# Substitutions in a minibinder against CheW

The target was the purine-binding chemotaxis protein CheW from Sphingomonas.

Target sequence: MSELFLVAEVAGQSIAVASRSVESVVDLGEVTPTPLAARHVLGLATLRSRIVTVIDTAGTLTGTPSTGRPRRAIVSAIEGHHYAFVVDALDDVAMFAAQPLESGVALAGAWAGATSGLVEQGGTSALVVDLSALVPGIQGSRVN

Starting binder sequence: MELSPEEQEQLEFMIRLYKTYKRTIEDASPGDYKAMRELYFRFYRKMVANPALKEAFREYLAEQ

Structure prediction before any mutation:
């Protein structure tokens, strides 16, 4: 069964995100660092009078905080809150038939908890990532 | 004319992109809309290559 995915790049890895979880995409402007924020939260940003929590997606997945200025993000609403997941690039939106990860496939760290499948189709190779797993304190989150 | 389940999913996403992009350009903030514009037009071009989707989206727009 094919589904529509947004393909993006994070930490040198292609990821696929189900389109139903994508509210929008943005070029991030000012991100206000938030004192006492969770380790992988970069801060807050304002988008059309809405405050979104900016997530260091690469840092969450690799365990090493990202450096440099975040530029682009996928916006998703999760449990009544809006999050901006920083990505390095947005590549495509296309139909793919995601495959389950085979037994014995080793994924490092937080990737294992966030990845639900694989796309290898039409020249695309991407891990299917559940964005809610990257939010601290959310059920199914691997970051807390 | 009836869309396949896959075509219906694509139409629904196109409509979401349209609504989001329309709101974004109404804000008139240049930095806020570039990513949405790129995604919207990239997907729109893909979608209109399918005549059934092109017509379905035209019908949606006509009702707005």
């Amino acid at each position: 069964m094919s589904e529509l995915f947004l393909v993006a790049e994070v930490a040198g890895q292609s990821i696929a995100v189900a389109s139903r979880s994508v509210e929008s995409v943005v070029d991030l402007g000012e991100v206000t660092p938030t004192p006492l924020a969770a380790r992988h939260v970069l801060g807050l940003a304002t988008l059309r009078s809405r405050i979104v929590t900016v997530i260091d997606t690469a840092g969450t997945l690799t365990g090493t905080p990202s450096t440099g200025r975040p530029r682009r993000a996928i916006v998703s609403a999760i449990e009544g809150h809006h999050y901006a997941f920083v990505v390095d690039a947005l590549d495509d939106v296309a139909m793919f038939a995601a495959q389950p990860l085979e037994s014995g496939v080793a994924l490092a760290g937080a990737w294992a908890g966030a990845t639900s499948g694989l796309v290898e189709q039409g020249g695309t190779s991407a891990l299917v990532v559940d964005l809610s797993a990257l939010v601290p304190g959310i059920q199914g989150s691997r970051v807390n | 004319m009836e869309l396949s389940p896959e075509e219906q999913e694509q139409l629904e996403f196109m409509i979401r992109l349209y609504k989001t992009y329309k709101r974004t350009i109404e804000d008139a903030s240049p930095g806020d809309y570039k990513a949405m514009r790129e995604l919207y037009f990239r997907f729109y071009r893909k979608m209109v290559a399918n005549p059934a989707l092109k017509e379905a989206f035209r019908e949606y727009l006509a009702e707005q």

All structures and outcomes here were computed, and none has been tested experimentally.

## Trial 1: Q10M

Binder Q10, in helix 1, lay against target M95. With methionine there, the design was predicted to bind better and became the running best. M10 kept the same partner, and its nonpolar side chain probably suited that methionine better than an amide did.

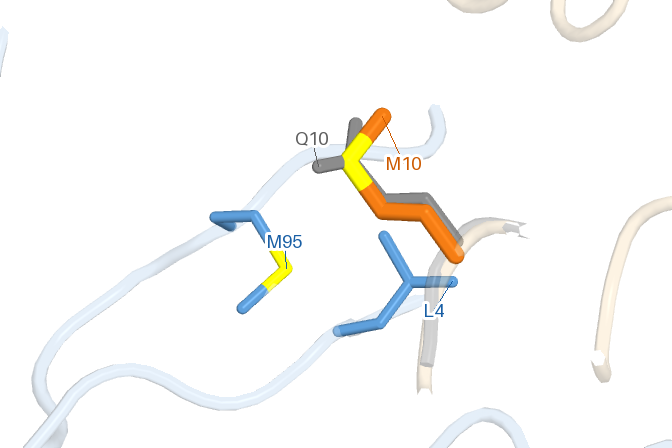
Q10M beside target L4 and M95, with the old side chain gray, the new one orange and target residues blue. Throughout, dashed lines are the polar contacts of just the one model drawn; the discussion ignores those that don't recur across predictions.

## Trial 2: E9R

Binder E9 rested against target E3 and L4 and hydrogen-bonded to the L4 backbone. Arginine was predicted to destabilize the complex and was dropped. R9 bonded to the backbone of target S2 instead, apparently a poor exchange for the glutamate's hold on the strand.

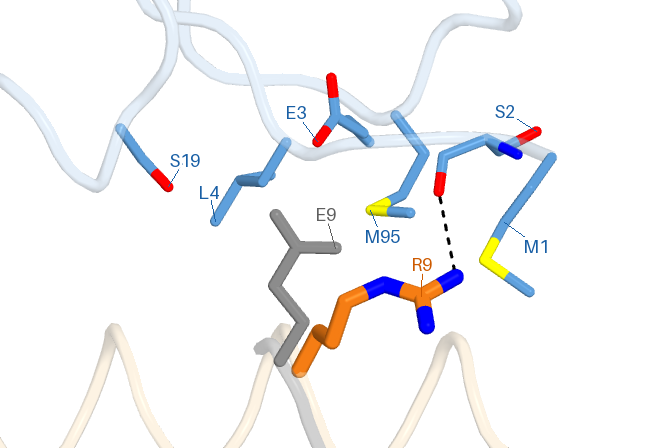
E9R near target S2, E3 and L4.

## Trial 3: E38D+K46R

In binder helix 2, E38 formed a salt bridge with target R72, and K46 formed another with target D92. The variant was predicted to bind far worse and was discarded. It could not be placed reliably on the target. Both charges were preserved, so side-chain length or shape may have mattered, at either position.

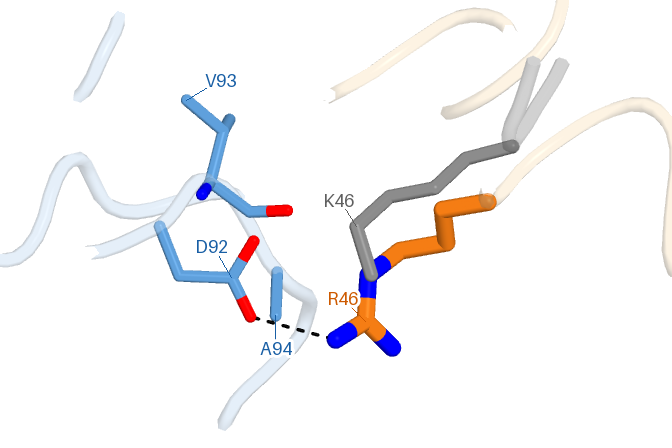
K46R with target D92, V93 and A94.

## Trial 4: T20V

Binder T20, in helix 1, only grazed target E23 and S24. Valine left predicted binding about the same and was not adopted. V20 settled against target S24 and binder F13 reached target V22, but neither contact brought an evident benefit.

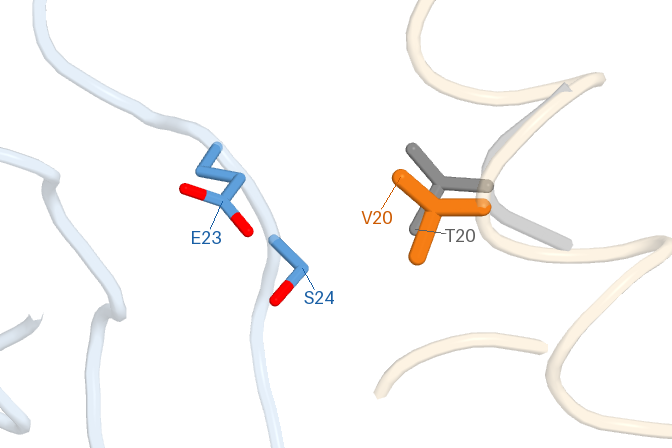
T20V beside target E23 and S24.

## Trial 5: R23D

Binder R23 made only glancing contact with target R48. Reversing its charge had little effect on predicted stability, and arginine stayed. D23 was just as marginal a neighbor, probably too loosely engaged for the opposite charges to help.

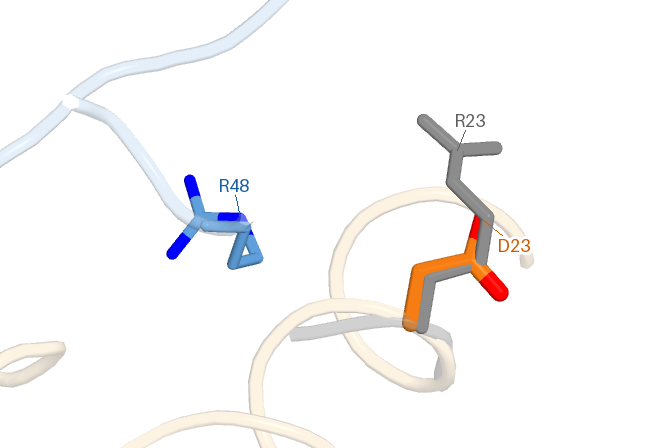
R23D near target R48.

## Trial 6: D32E

Binder D32, early in helix 2, scarcely reached target D27. The glutamate variant was predicted to bind far better and became the running best.

E32 formed a salt bridge with target R50, hydrogen-bonded to target S24 and lay against target S24 and V26. Nearby, binder G31 gained a backbone-to-backbone hydrogen bond with target D27, and binder K34 gained a salt bridge to it, while binder A35 lost its contacts with target D27 and R72. The extra methylene seemed to bring new partners within reach and reseat this end of the helix.

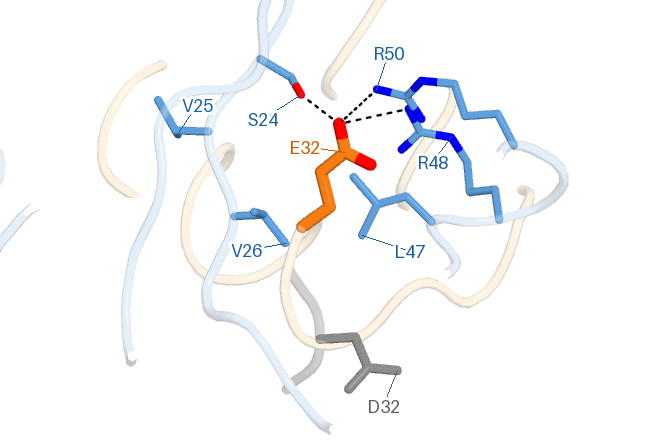
D32E with target S24, V26 and R50, the old binder laid onto the new pose.

## Trial 7: R23L+E32D

Binder R23 now sat near the like charge of target R50, while binder E32 engaged target S24, V26 and R50. Together, the substitutions were predicted to bind about as well as the running best, which was retained.

L23 made no lasting contact, and D32 gave up the glutamate's interactions. Binder K34 and A35, however, gained backbone hydrogen bonds to target D27. These bonds, or relief of the repulsion between arginines, may have offset the loss, though the pair left this unresolved.

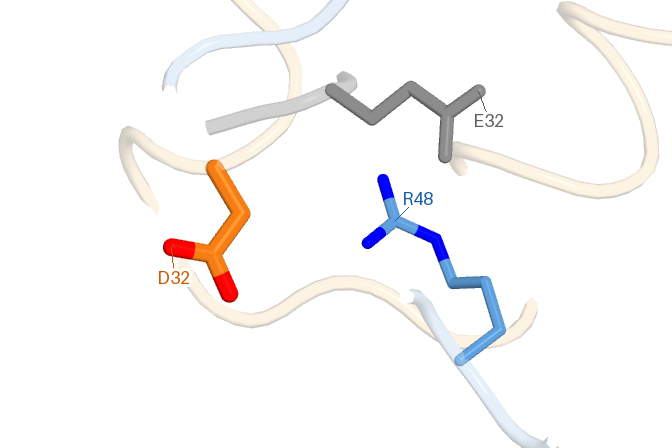
E32D near target R48, the old binder laid onto the new pose.

## Trial 8: G31K+M36I

Binder G31 shared a backbone hydrogen bond with target D27, and binder M36 covered target S24 and V25. This pair was predicted to destabilize the complex and was set aside. K31 only brushed target D27, I36 retained just V25, and binder E32 lost its hold on target S24. Either replacing the flexible glycine or introducing a shorter, branched side chain at 36 could have disturbed the fit.

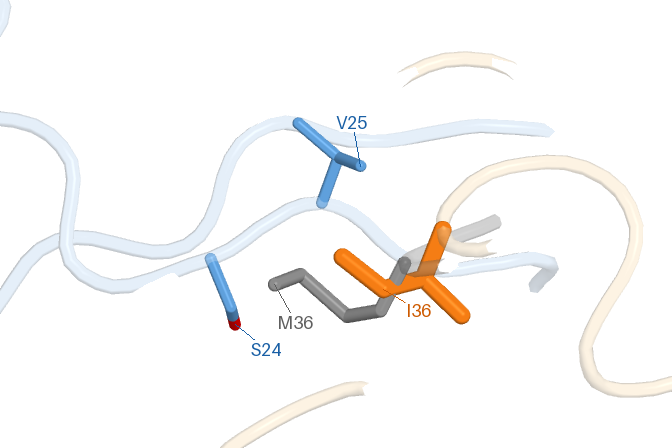
M36I against target S24 and V25.

## Trial 9: F13Y

Binder F13, in helix 1, nestled among target L4, S19 and V93. Predicted binding was far worse with tyrosine, so phenylalanine remained. Y13 touched the same residues, leaving the result unexplained by contacts alone. Its hydroxyl may have been costly to accommodate in a largely nonpolar site.

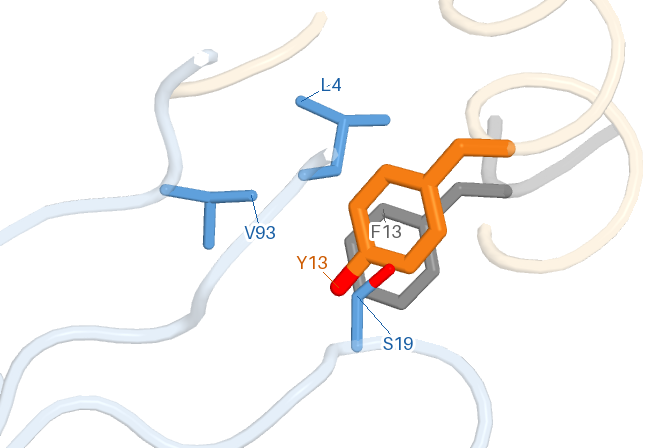
F13Y among target L4, S19 and V93.

## Trial 10: D27E+K34R

Binder D27 leaned on target R48 and formed a salt bridge with it, while binder K34 paired with target D27. The double substitution was predicted to stabilize the complex and became the running best.

E27 still touched target R48, though without the salt bridge, and R34 preserved the pairing with target D27. Binder E32 shifted its packing from target S24 to L47. The longer side chains may have improved the local fit, but neither could be credited individually.

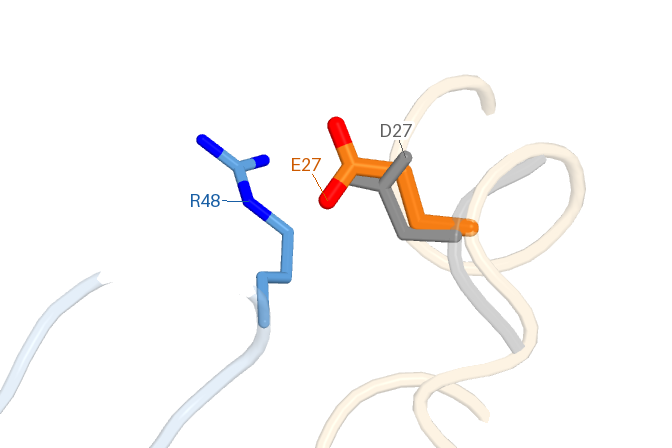
Binder D27E beside target R48.

## Trial 11: A35F+E38A

Binder A35 sat against target V25 and V26, and binder E38 paired with target R72. The substitutions were predicted to destabilize the complex greatly and were rejected. F35 spread onto target D27, R72 and L90 as well, while A38 had no persistent partner. Crowding by the ring, loss of the salt bridge, or both may have outweighed the broader contact.

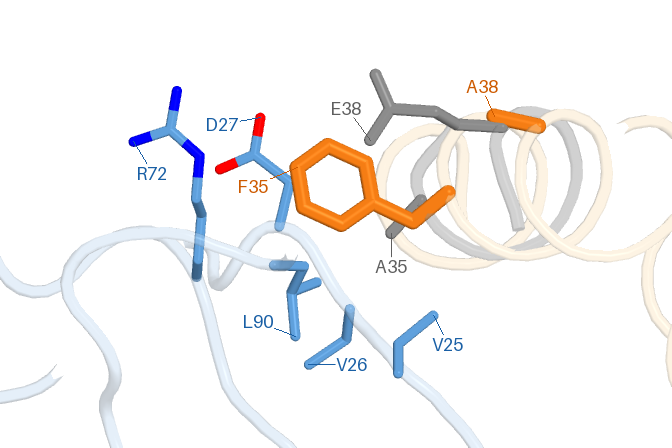
A35F+E38A with target V25, V26, D27, R72 and L90.

## Trial 12: E27Y+K46Y

Binder E27 touched target R48, and binder K46 formed its salt bridge with target D92. With two tyrosines, the design was predicted to bind far worse and was not kept.

Y27 lost steady contact with the target. Y46 traded its salt bridge for contact with target A94 and a hydrogen bond to the V93 backbone, while binder E32 switched from target R50 to R48. Losing complementary charges was a plausible cause, but the cost could not be assigned to either site.

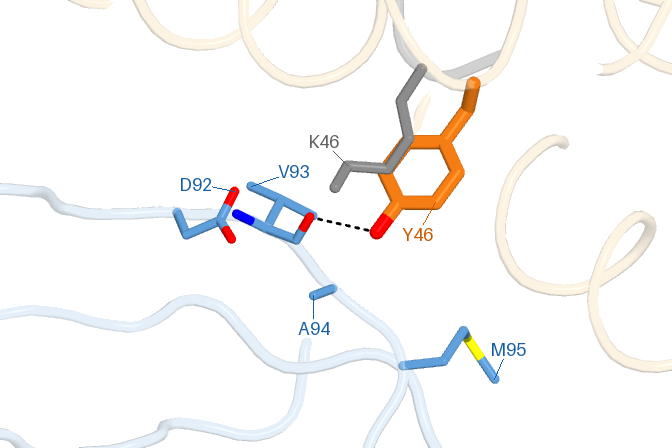
K46Y alongside target D92, V93 and A94.

## Trial 13: M36A

Binder M36 lay across target S24 and V25. Shortening it to alanine was predicted to destabilize the complex sharply, and methionine stayed. A36 hardly reached V25, and binder E32 lost both its hydrogen bond to target S24 and its salt bridge to R50. The long methionine probably supplied packing while supporting the neighboring polar contacts, consistent with the similar loss at S24 in the isoleucine-containing variant.

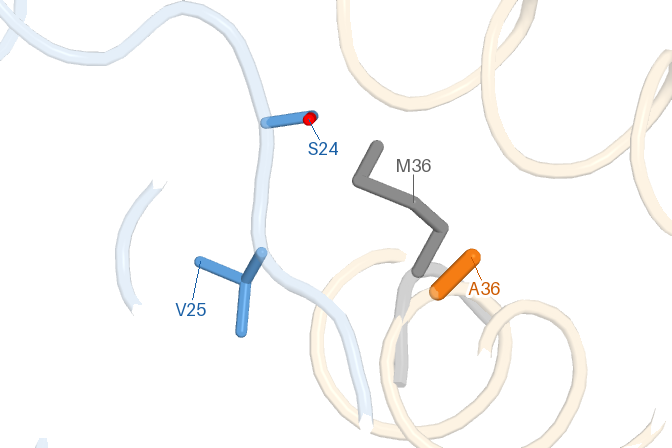
M36A opposite target S24 and V25.

## Trial 14: S29Y

Binder S29, in the loop between the helices, lightly brushed target R48. The tyrosine variant was predicted to bind worse and went no further. Y29 lay against target V26 and L47, both partners of binder E32, whose salt bridge moved from target R50 to R48. The ring may have competed with the glutamate for space.

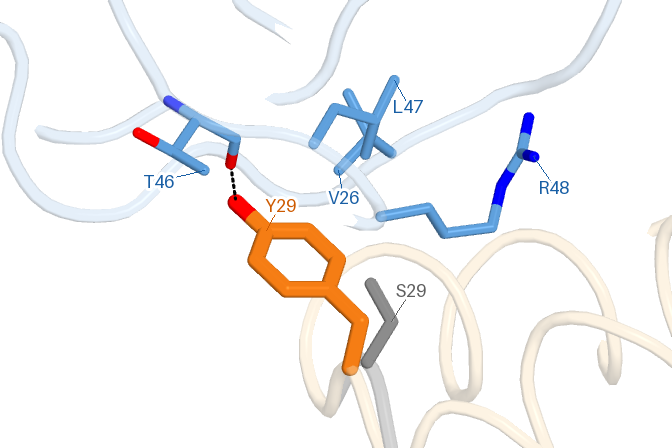
S29Y near target V26, L47 and R48.

## Trial 15: F13I+R34N

Binder F13 contacted target L4, S19 and V93, and binder R34 paired with target D27. Far worse binding was predicted for this combination, which was discarded. No dependable bound arrangement emerged. Isoleucine lacked the ring's broad face and asparagine lacked the arginine's charge, so either could have been responsible.

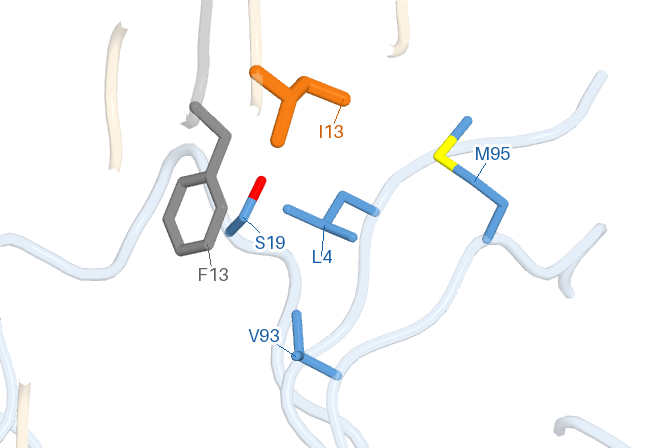
F13I with target L4, S19, V93 and M95.

## Trial 16: F13K

Here binder F13 alone was replaced, in its site among target L4, S19 and V93. Lysine was predicted to destabilize the complex severely and was not adopted. The variant's position on the target was uncertain. Taken with the other trials at this position, the result suggested a site suited to a flat, wholly nonpolar side chain.

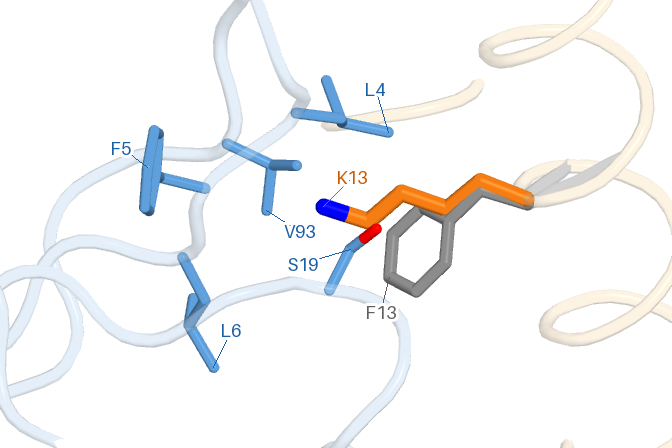
F13K near target L4, S19 and V93, the variant laid onto the earlier design's pose.

## The final design

The overall best, reached in trial 10, carried Q10M+D27E+D32E+K34R. It was predicted to bind far better than the starting design, with a confidently modelled interface.

Final binder sequence: MELSPEEQEMLEFMIRLYKTYKRTIEEASPGEYRAMRELYFRFYRKMVANPALKEAFREYLAEQ

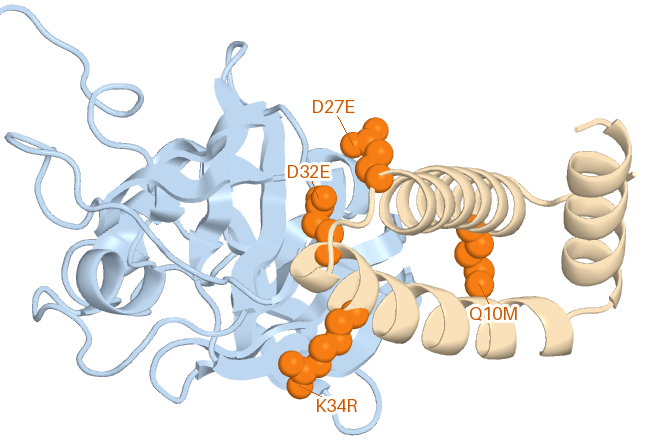
The final complex, with the target pale blue, the binder pale orange and side chains that differ from the start as orange spheres.

## What the target wanted from a binder

The predictions favored nonpolar side chains at three binder positions: phenylalanine at 13 against target L4 and V93, methionine at 36 over target S24 and V25, and methionine at 10 beside target M95. Binder L39 and F43 also contacted this nonpolar surface but were never varied.

Around these, the predictions favored binder E9 at the target L4 backbone and E32 reaching target S24 and R50, although aspartate at 32 was tolerated alongside R23L. Binder E27 and R34 were favored as a pair, facing target R48 and D27. The salt bridges from binder E38 to target R72 and from binder K46 to target D92 appeared worth preserving, as did the small G31 and A35, though all four were changed only in pairs. Binder positions 20 and 23 tolerated the substitutions tried.

The predictions argued against a hydroxyl or charge at binder position 13, a short side chain at 36, arginine at 9 and a bulky ring at 29. Variants with added aromatic residues gained contacts yet were predicted to bind worse, suggesting that fit and charge pairing mattered more than extra bulk.